The binding site on EspL, a secretion protein from Mycobacteriaceae, mixes greasy and charged side chains across a mostly helical surface. A binder must fit against both while paying for the water it displaces. Here an 89-residue, three-helix minibinder takes on that problem. Every structure and binding outcome below is computed, not measured.

Target sequence: MATRAEKSSEMIDKLLDAVYRWENKVAAFTATGDPDDDIVLTHDGRGRLIGCDIRAGLQEELTVGELEDAMNDAIAKNAERTYAGIQAMAAEFRKEFAQIPEEFAQHPVAAEFAAALRGVG

Starting binder: DEEEEDEKIKERLKGMLESLKELLEFYVEAKKRVKNPRERIELIEAVMEVLKPKLEELREIVKKTTNEDILDLIELVLLAIEFIMNSIN

A model of the two together, with the target as the first chain:
């Protein structure tokens, strides 16, 4: 049977572990295009472009304008992929804390936090 | 003295609750201005950077205390943090 202090310590460790897992997921996140495409881009979790692979010979097959269009299309597609991946990461993180502590709702301070969540108006 | 130290700890924990409320207010306002994935990640990271040292401070306090009032405050602060973590995204 765990003491109150031991239960609090376990909750603290659980919350810290969640914070560190989030940090690690963000640091490791990349979104990379289809490797069979002519232009394959990689973005990181902050939306920065960190990789760009262009199929050898593509420049001999396309005009400058066609290459620019292909690059813009690849950027737009990979930006969507990045955004979707970030949303998925956030959704998984939220599921870890889906059980709102009902005990909190009974404390006087909870009204202040609920008001804050409704917004600064 | 031990009683004086306990009162200082209680004041720190009460101050922490106020800081957490302010953090939530900041998050809600900042979230309205997020326009892209980079800004979303940066906002969540900003919240996490505020929460991390508070959790570490709570860990040190819980190691040293048997005071029931302090444990009550720690539990309340942890509930508030959990509320915030559920509320971000």
């Amino acid at each position: 049977m765990a003491t109150r202090a031991e239960k609090s310590s376990e909750m603290i460790d659980k919350l810290l572990d969640a914070v560190y897992r989030w940090e690690n997921k963000v640091a490791a996140f990349t979104a990379t295009g289809d490797p069979d495409d002519d232009i394959v881009l990689t973005h990181d979790g902050r939306g920065r472009l960190i990789g760009c692979d262009i199929r050898a010979g593509l420049q001999e097959e396309l005009t400058v304008g066609e290459l620019e269009d292909a690059m813009n299309d690849a950027i737009a597609k990979n930006a969507e992929r990045t955004y979707a991946g970030i949303q998925a990461m956030a959704a998984e993180f939220r599921k870890e804390f889906a059980q709102i502590p009902e005990e909190f709702a009974q404390h006087p301070v909870a009204a202040e936090f609920a008001a804050a969540l409704r917004g600064v108006g | 003295d031990e009683e004086e130290e306990d009162e200082k700890i209680k004041e720190r924990l009460k101050g922490m609750l106020e800081s957490l409320k302010e953090l939530l207010e900041f998050y809600v306002e900042a979230k309205k201005r997020v326009k892209n994935p980079r800004e979303r990640i940066e906002l969540i990271e900003a919240v996490m950077e505020v929460l991390k040292p508070k959790l570490e401070e709570l860990r040190e306090i819980v190691k040293k205390t048997t005071n029931e009032d302090i444990l009550d405050l720690i539990e309340l602060v942890l509930l508030a943090i959990e509320f915030i973590m559920n509320s971000i995204n």

Each mutant alters the binder and is compared with the working design, the best one so far.

## Mutant 1

Are R59L and I88L expected to increase affinity for the target? No; little change is expected. In helix 2, leucine 59 gives up arginine's salt bridge to target D13 but keeps target I12 and adds S9, perhaps an even trade. Loop residue 88 leaves target F93 and only grazes R94. Neither change is kept.

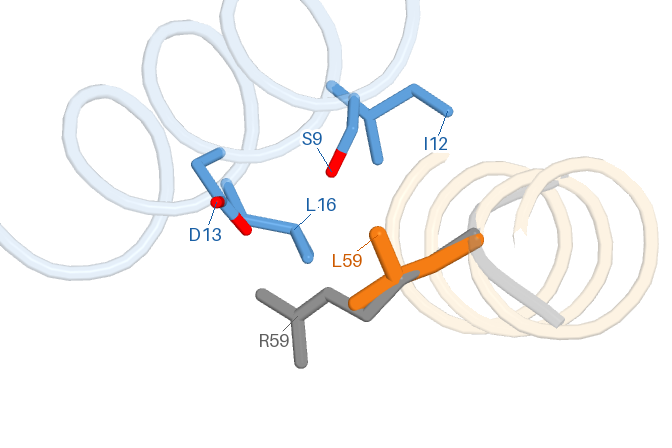
R59L beside target S9, I12, D13 and L16, with the old side chain gray, the new one orange and target residues blue, as in all close-ups. Dashes in these pictures mark polar contacts in a single prediction; some don't hold up in repeat predictions, and the text doesn't count them.

## Mutant 2

Do E25I and K52V help or harm predicted binding? Neither, really. Position 25, in helix 1, rests on target A116 either way. In helix 2, valine 52 exchanges target Y20 and a salt bridge to E23 for L16 and V19, so hydrophobic contact may replace the charge pair. The starting design stays.

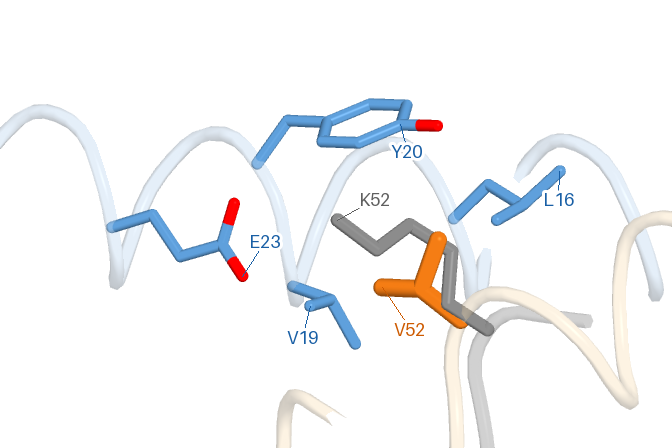
K52V with target L16, V19, Y20 and E23.

## Mutant 3

How would you describe the predicted impact of E56V and L78I? Negligible, most likely. Valine 56, in helix 2, stays against target L16 but cannot hydrogen-bond to Y20. In helix 3, isoleucine 78 meets target S8, M11 and I12, just as its isomer leucine does. Both are set aside.

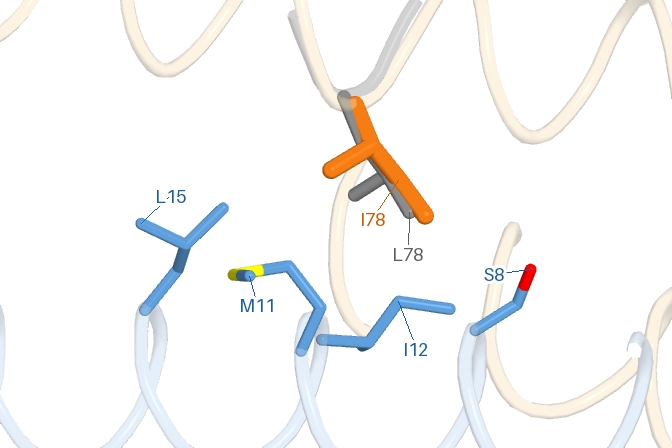
L78I with target S8, M11, I12 and L15.

## Mutant 4

Would V28E and N86D compromise the binder's modelled hold? Yes, they likely would. Glutamate 28 brings a helix 1 charge against hydrophobic target L117. In helix 3, asparagine 86 hydrogen-bonds to the backbone of target F97 and touches I100; aspartate loses both interactions and merely brushes F97 and A98. Either new charge could be costly on greasy surface, and both are dropped.

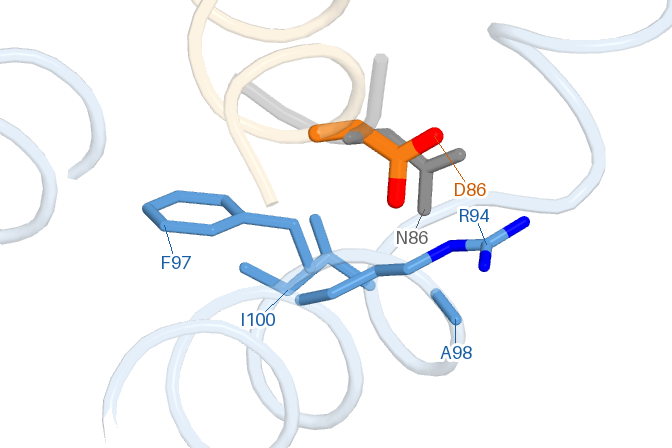
N86D with target R94, F97, A98 and I100.

## Mutant 5

Does predicted binding get worse or better with R38E and M85F? Better, most likely. In helix 3, phenylalanine 85 keeps methionine's contacts with target L15, F93 and F97 and also reaches V19, plausibly filling this hydrophobic patch more fully. In helix 2, glutamate 38 loses a hydrogen bond to the backbone of target R46 but stays beside that residue, now with an opposite charge. The credit cannot be divided, and both changes enter the working design.

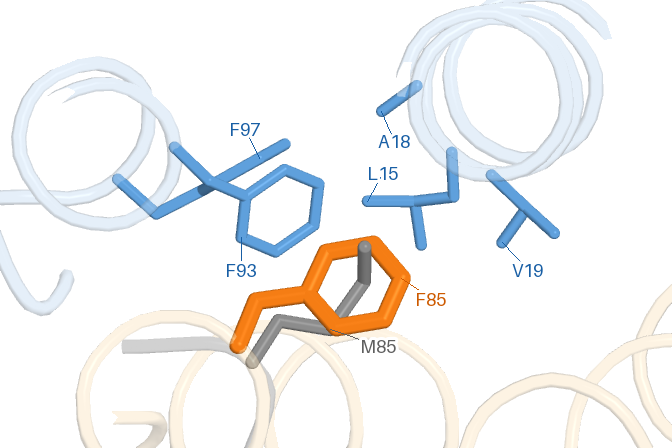
M85F with target L15, A18, V19, F93 and F97.

## Mutant 6

What do you predict E68N and F85I do to target engagement? They probably weaken it. In helix 3, asparagine 68 turns a salt bridge with target R4 into a hydrogen bond. Isoleucine 85 retains target L15 and F97 but loses V19 and F93, suggesting that it is too short for the patch. The working design keeps E68 and F85.

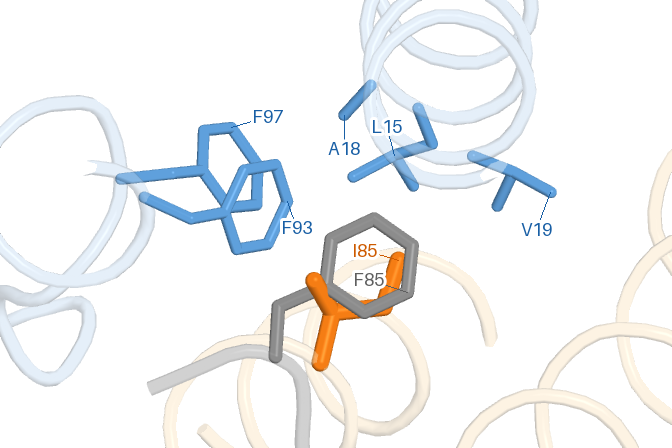
F85I with target L15, A18, V19, F93 and F97.

## Mutant 7

Are R59Y and L79F expected to raise affinity? No; it should stay about level. Tyrosine 59 swaps the salt bridge to target D13 for a hydrogen bond, keeping I12 and adding S9. In helix 3, phenylalanine 79 finds the same partners as leucine, target P101, E103 and F104. Neither ring is adopted.

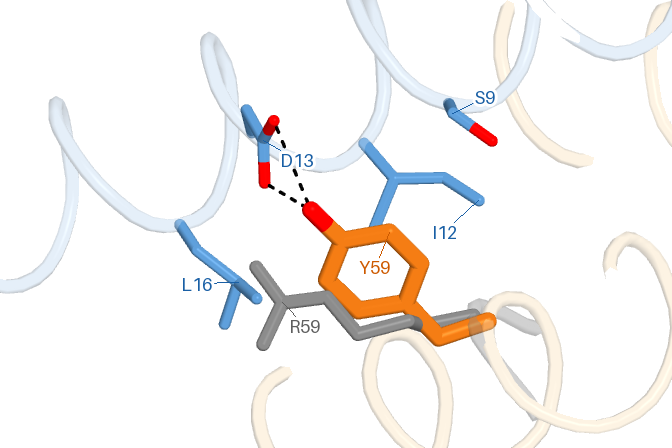
R59Y with target S9, I12, D13 and L16.

## Mutant 8

Are L24E and K52R predicted to help or harm binding? To harm it. Leucine 24, in helix 1, covers target F113, A116 and L117, whereas glutamate keeps only F113, and binder V28 also loses target L117. Arginine 52 preserves the bridge to target E23 but leaves V19. The charge on hydrophobic surface at 24 seems the likelier cause. Both are discarded.

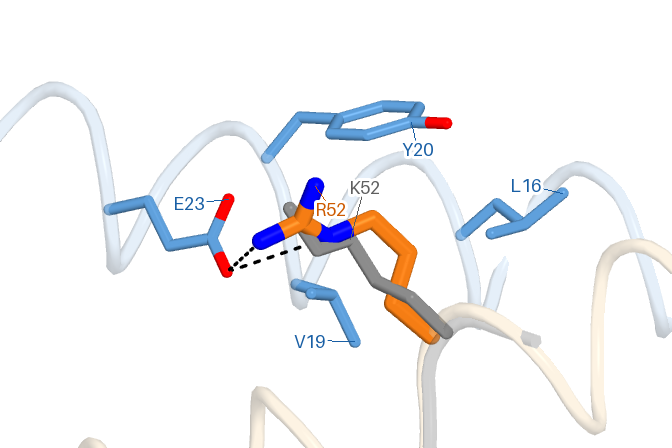
K52R with target L16, V19, Y20 and E23.

## Mutant 9

What impact on binding would you expect from E68P and F83M? Probably a negligible one. Proline 68 forfeits the salt bridge and scarcely reaches target R4, hinting that F85I drives the decline in mutant 6. In helix 3, methionine 83 keeps target I100 and F113, trading F104 and L117 for A114. The working design is unchanged.

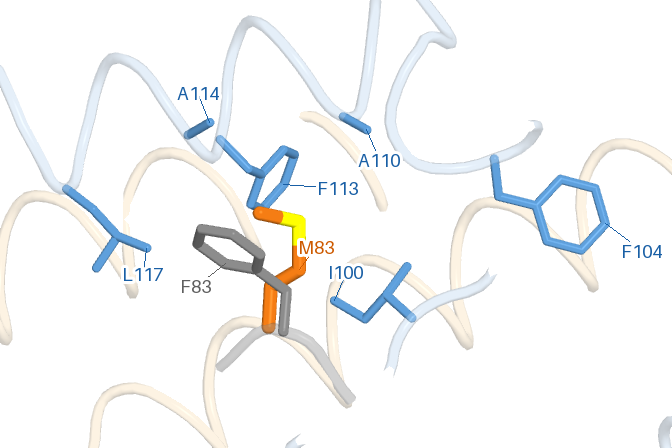
F83M with target I100, F104, A110, F113, A114 and L117.

## Mutant 10

Would K52I and E68Q loosen the predicted hold? Unlikely; it probably stays the same. Isoleucine 52 leaves target Y20 and E23 to lie against L16 and V19, much as valine does. Glutamine 68 offers target R4 a hydrogen bond instead of a salt bridge. Neither charge looks essential, but the working design retains both.

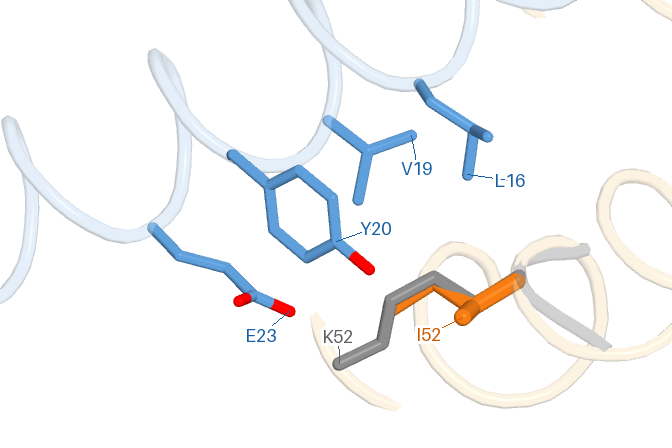
K52I with target L16, V19, Y20 and E23.

## Mutant 11

Is modelled binding worse or better with E75W and F83M? Most likely neither. In helix 3, tryptophan 75 abandons the salt bridge to target R4, lies along K7, S8 and M11, and hydrogen-bonds to E103, which may compensate. Methionine 83 holds target I100, F104 and F113 but misses L117. Neither carries forward.

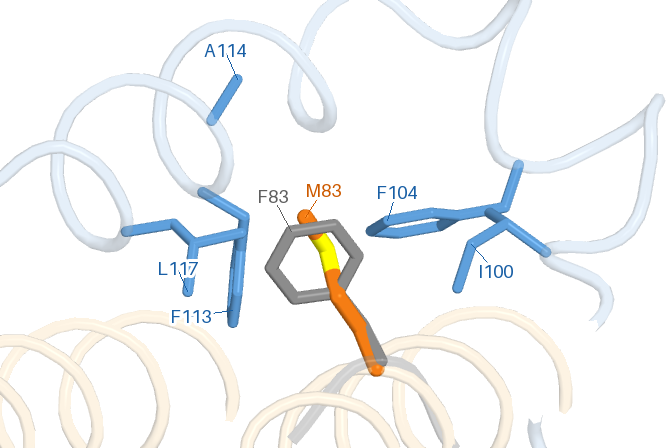
F83M with target I100, F104, F113, A114 and L117.

## Mutant 12

What consequence do you predict for target engagement with L79F and I88L? Probably none. Phenylalanine 79 stays on target P101 and F104 while exchanging E103 for M11. Leucine 88 loses a backbone hydrogen bond to target R94 and only skims A90, F93 and R94. Both positions seem tolerant of these hydrophobic swaps, and neither is kept.

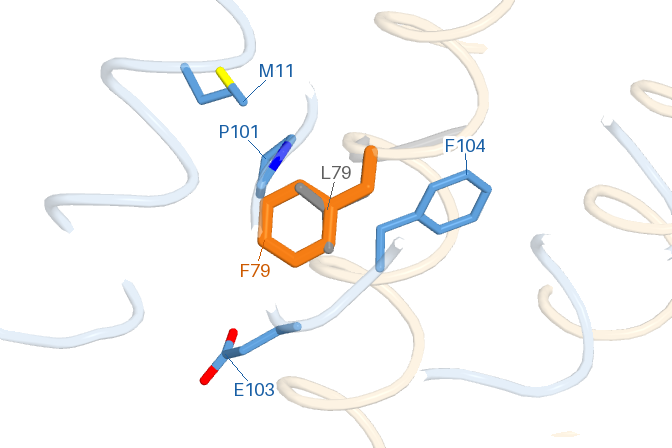
L79F with target M11, P101, E103 and F104.

## Mutant 13

Are F85M and N86A expected to increase affinity? No; a decrease is expected. Back at methionine, position 85 keeps target L15 and F97 but lets go of V19 and F93. Alanine 86 still touches target F97, without the backbone hydrogen bond or the I100 contact. Either loss could matter, so F85 and N86 remain.

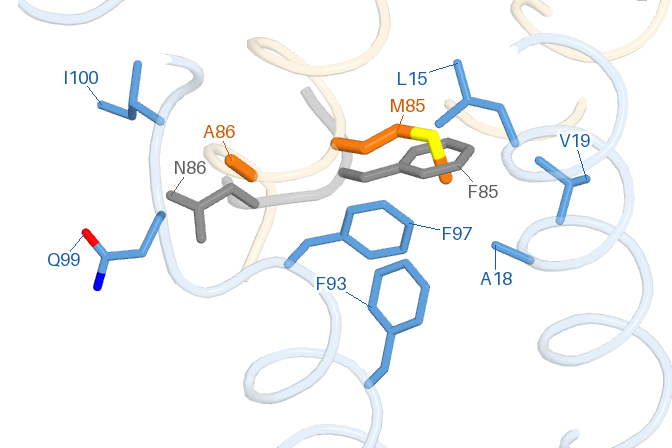
F85M and N86A with target L15, A18, V19, F93, F97, Q99 and I100.

## Mutant 14

Do E49K and L71S help or harm modelled binding? They harm it. In helix 2, lysine 49 removes a negative charge near target E23 but finds no lasting partner. In helix 3, leucine 71 rests on target R4 and A5, while serine reaches only R4. Lost packing may outweigh any relief from repulsion. Both are dropped.

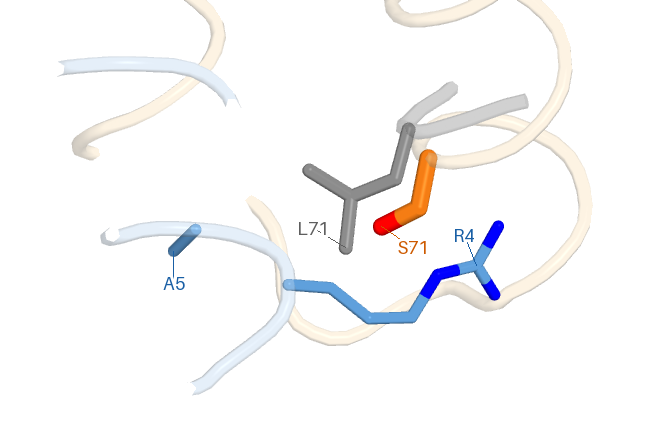
L71S with target R4 and A5.

## Mutant 15

How would you describe the expected impact of K21Y and I81M? Negative, most likely. In helix 1, tyrosine 21 keeps target E112 and F113 and adds A116, but cannot form lysine's salt bridge to E112. Position 81, in helix 3, touches target L15 either way. The lost bridge is a plausible cause, though methionine's flexibility could contribute. Neither is retained.

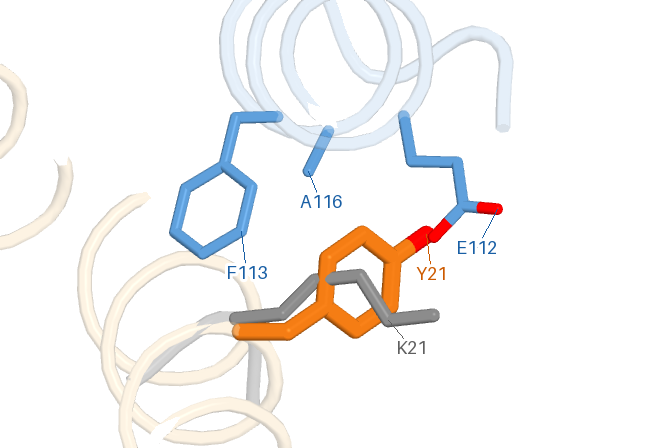
K21Y with target E112, F113 and A116.

## Mutant 16

Would L55H and L78Y compromise the computed hold? Yes, most likely. The two leucines, from helices 2 and 3, both bear on target I12. Histidine 55 keeps target L15 and L16, and tyrosine 78 keeps S8 and M11, but each loses I12. These more polar rings seem to fit less well, and the leucines stay.

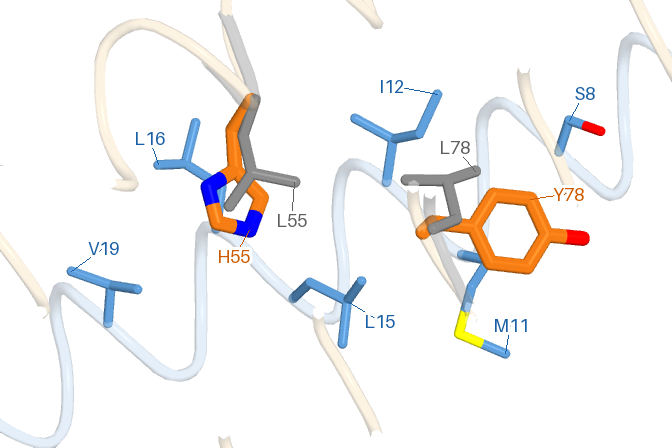
L78Y and L55H with target S8, M11, I12, L15, L16 and V19.

## Mutant 17

Does predicted binding get worse or better with P37V and E82Q? Probably better. In helix 2, valine 37 keeps proline's contacts with target T82 and Y83 and adds the loop residues R46 and G47. In helix 3, glutamine 82 moves from target M11 to L15, F97 and I100, where a neutral amide is presumably easier to bury than a charge. Either could be responsible, and both join the working design.

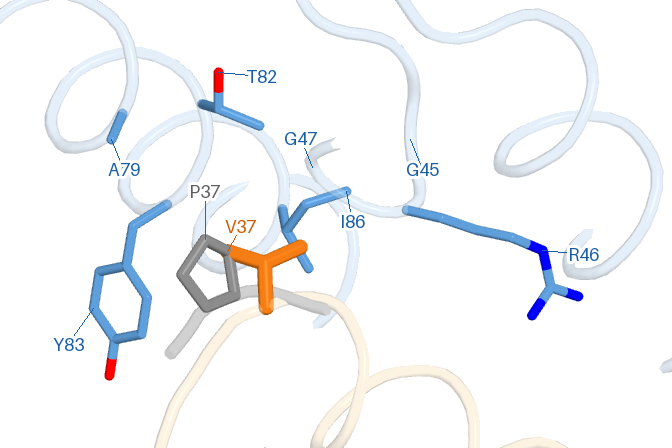
P37V with target G45, R46, G47, A79, T82, Y83 and I86.

## Mutant 18

What do you predict for target engagement with E38W and L78N? It probably weakens. Glutamate 38 by now only grazes target R46, while tryptophan spreads over H43, G45, R46, G47 and T82. Asparagine 78 hydrogen-bonds to the backbone of target S8 and touches M11 and L15, but loses I12, as does binder L55. Uncovering target I12 may outweigh the new contacts. Both are set aside.

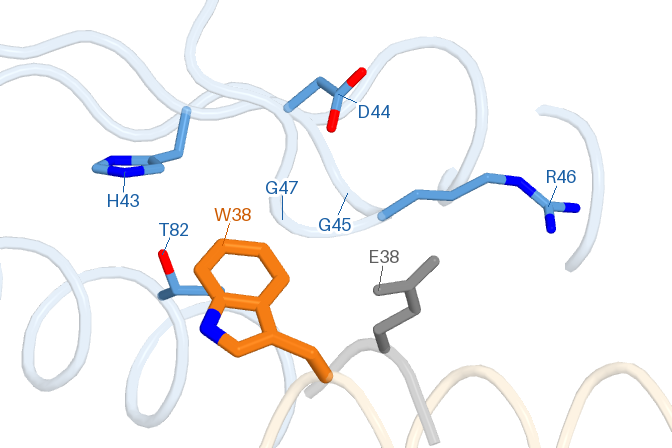
E38W with target H43, D44, G45, R46, G47 and T82.

## Mutant 19

Are I41M and Q82S expected to increase affinity? No; little change is expected. In helix 2, methionine 41 keeps target V26, R46 and I86 and adds W22. Serine 82 gives up target L15 and F97, retaining I100. The effects may cancel, or being uncharged may matter more than size at 82. The working design stands.

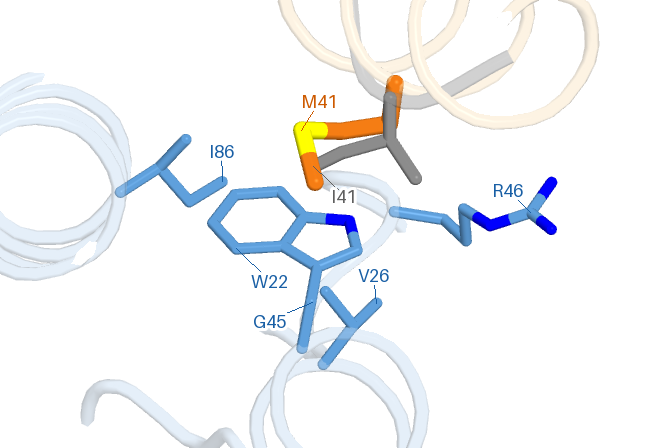
I41M with target W22, V26, G45, R46 and I86.

## What the target wants

The best design overall is mutant 17, which carries P37V, R38E, E82Q and M85F. It is predicted to bind far better than the start, and its interface is modelled with confidence.

Final binder: DEEEEDEKIKERLKGMLESLKELLEFYVEAKKRVKNVEERIELIEAVMEVLKPKLEELREIVKKTTNEDILDLIELVLLAIQFIFNSIN

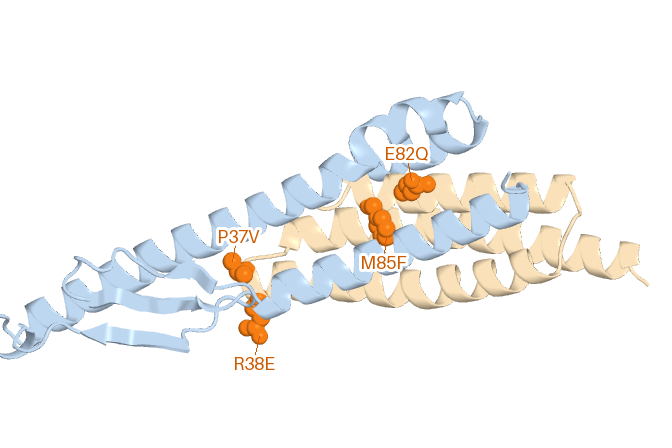
The final complex, with the target pale blue, the binder pale orange and side chains that differ from the start as orange spheres.

The predictions favor a hydrophobic core, although paired changes make each assignment an inference. They prefer phenylalanine at binder position 85 against target L15, V19, F93 and F97, leucine at 55 and leucine or isoleucine at 78 over target I12, and leucine at 71 on target R4 and A5. Binder L24 and V28 cover the patch around target L117, along with phenylalanine or methionine at 83.

Around this core, the models favor binder V37 beside target R46, an uncharged residue at 82, asparagine at 86 beside target F97, and lysine at 21 paired with target E112. The salt bridges from binder positions 52, 59, 68 and 75 appear replaceable.

The changes to avoid, by these predictions, are acidic side chains at binder positions 24, 28 and 86, more polar ones at 55, 71 and 78, and smaller ones at 85.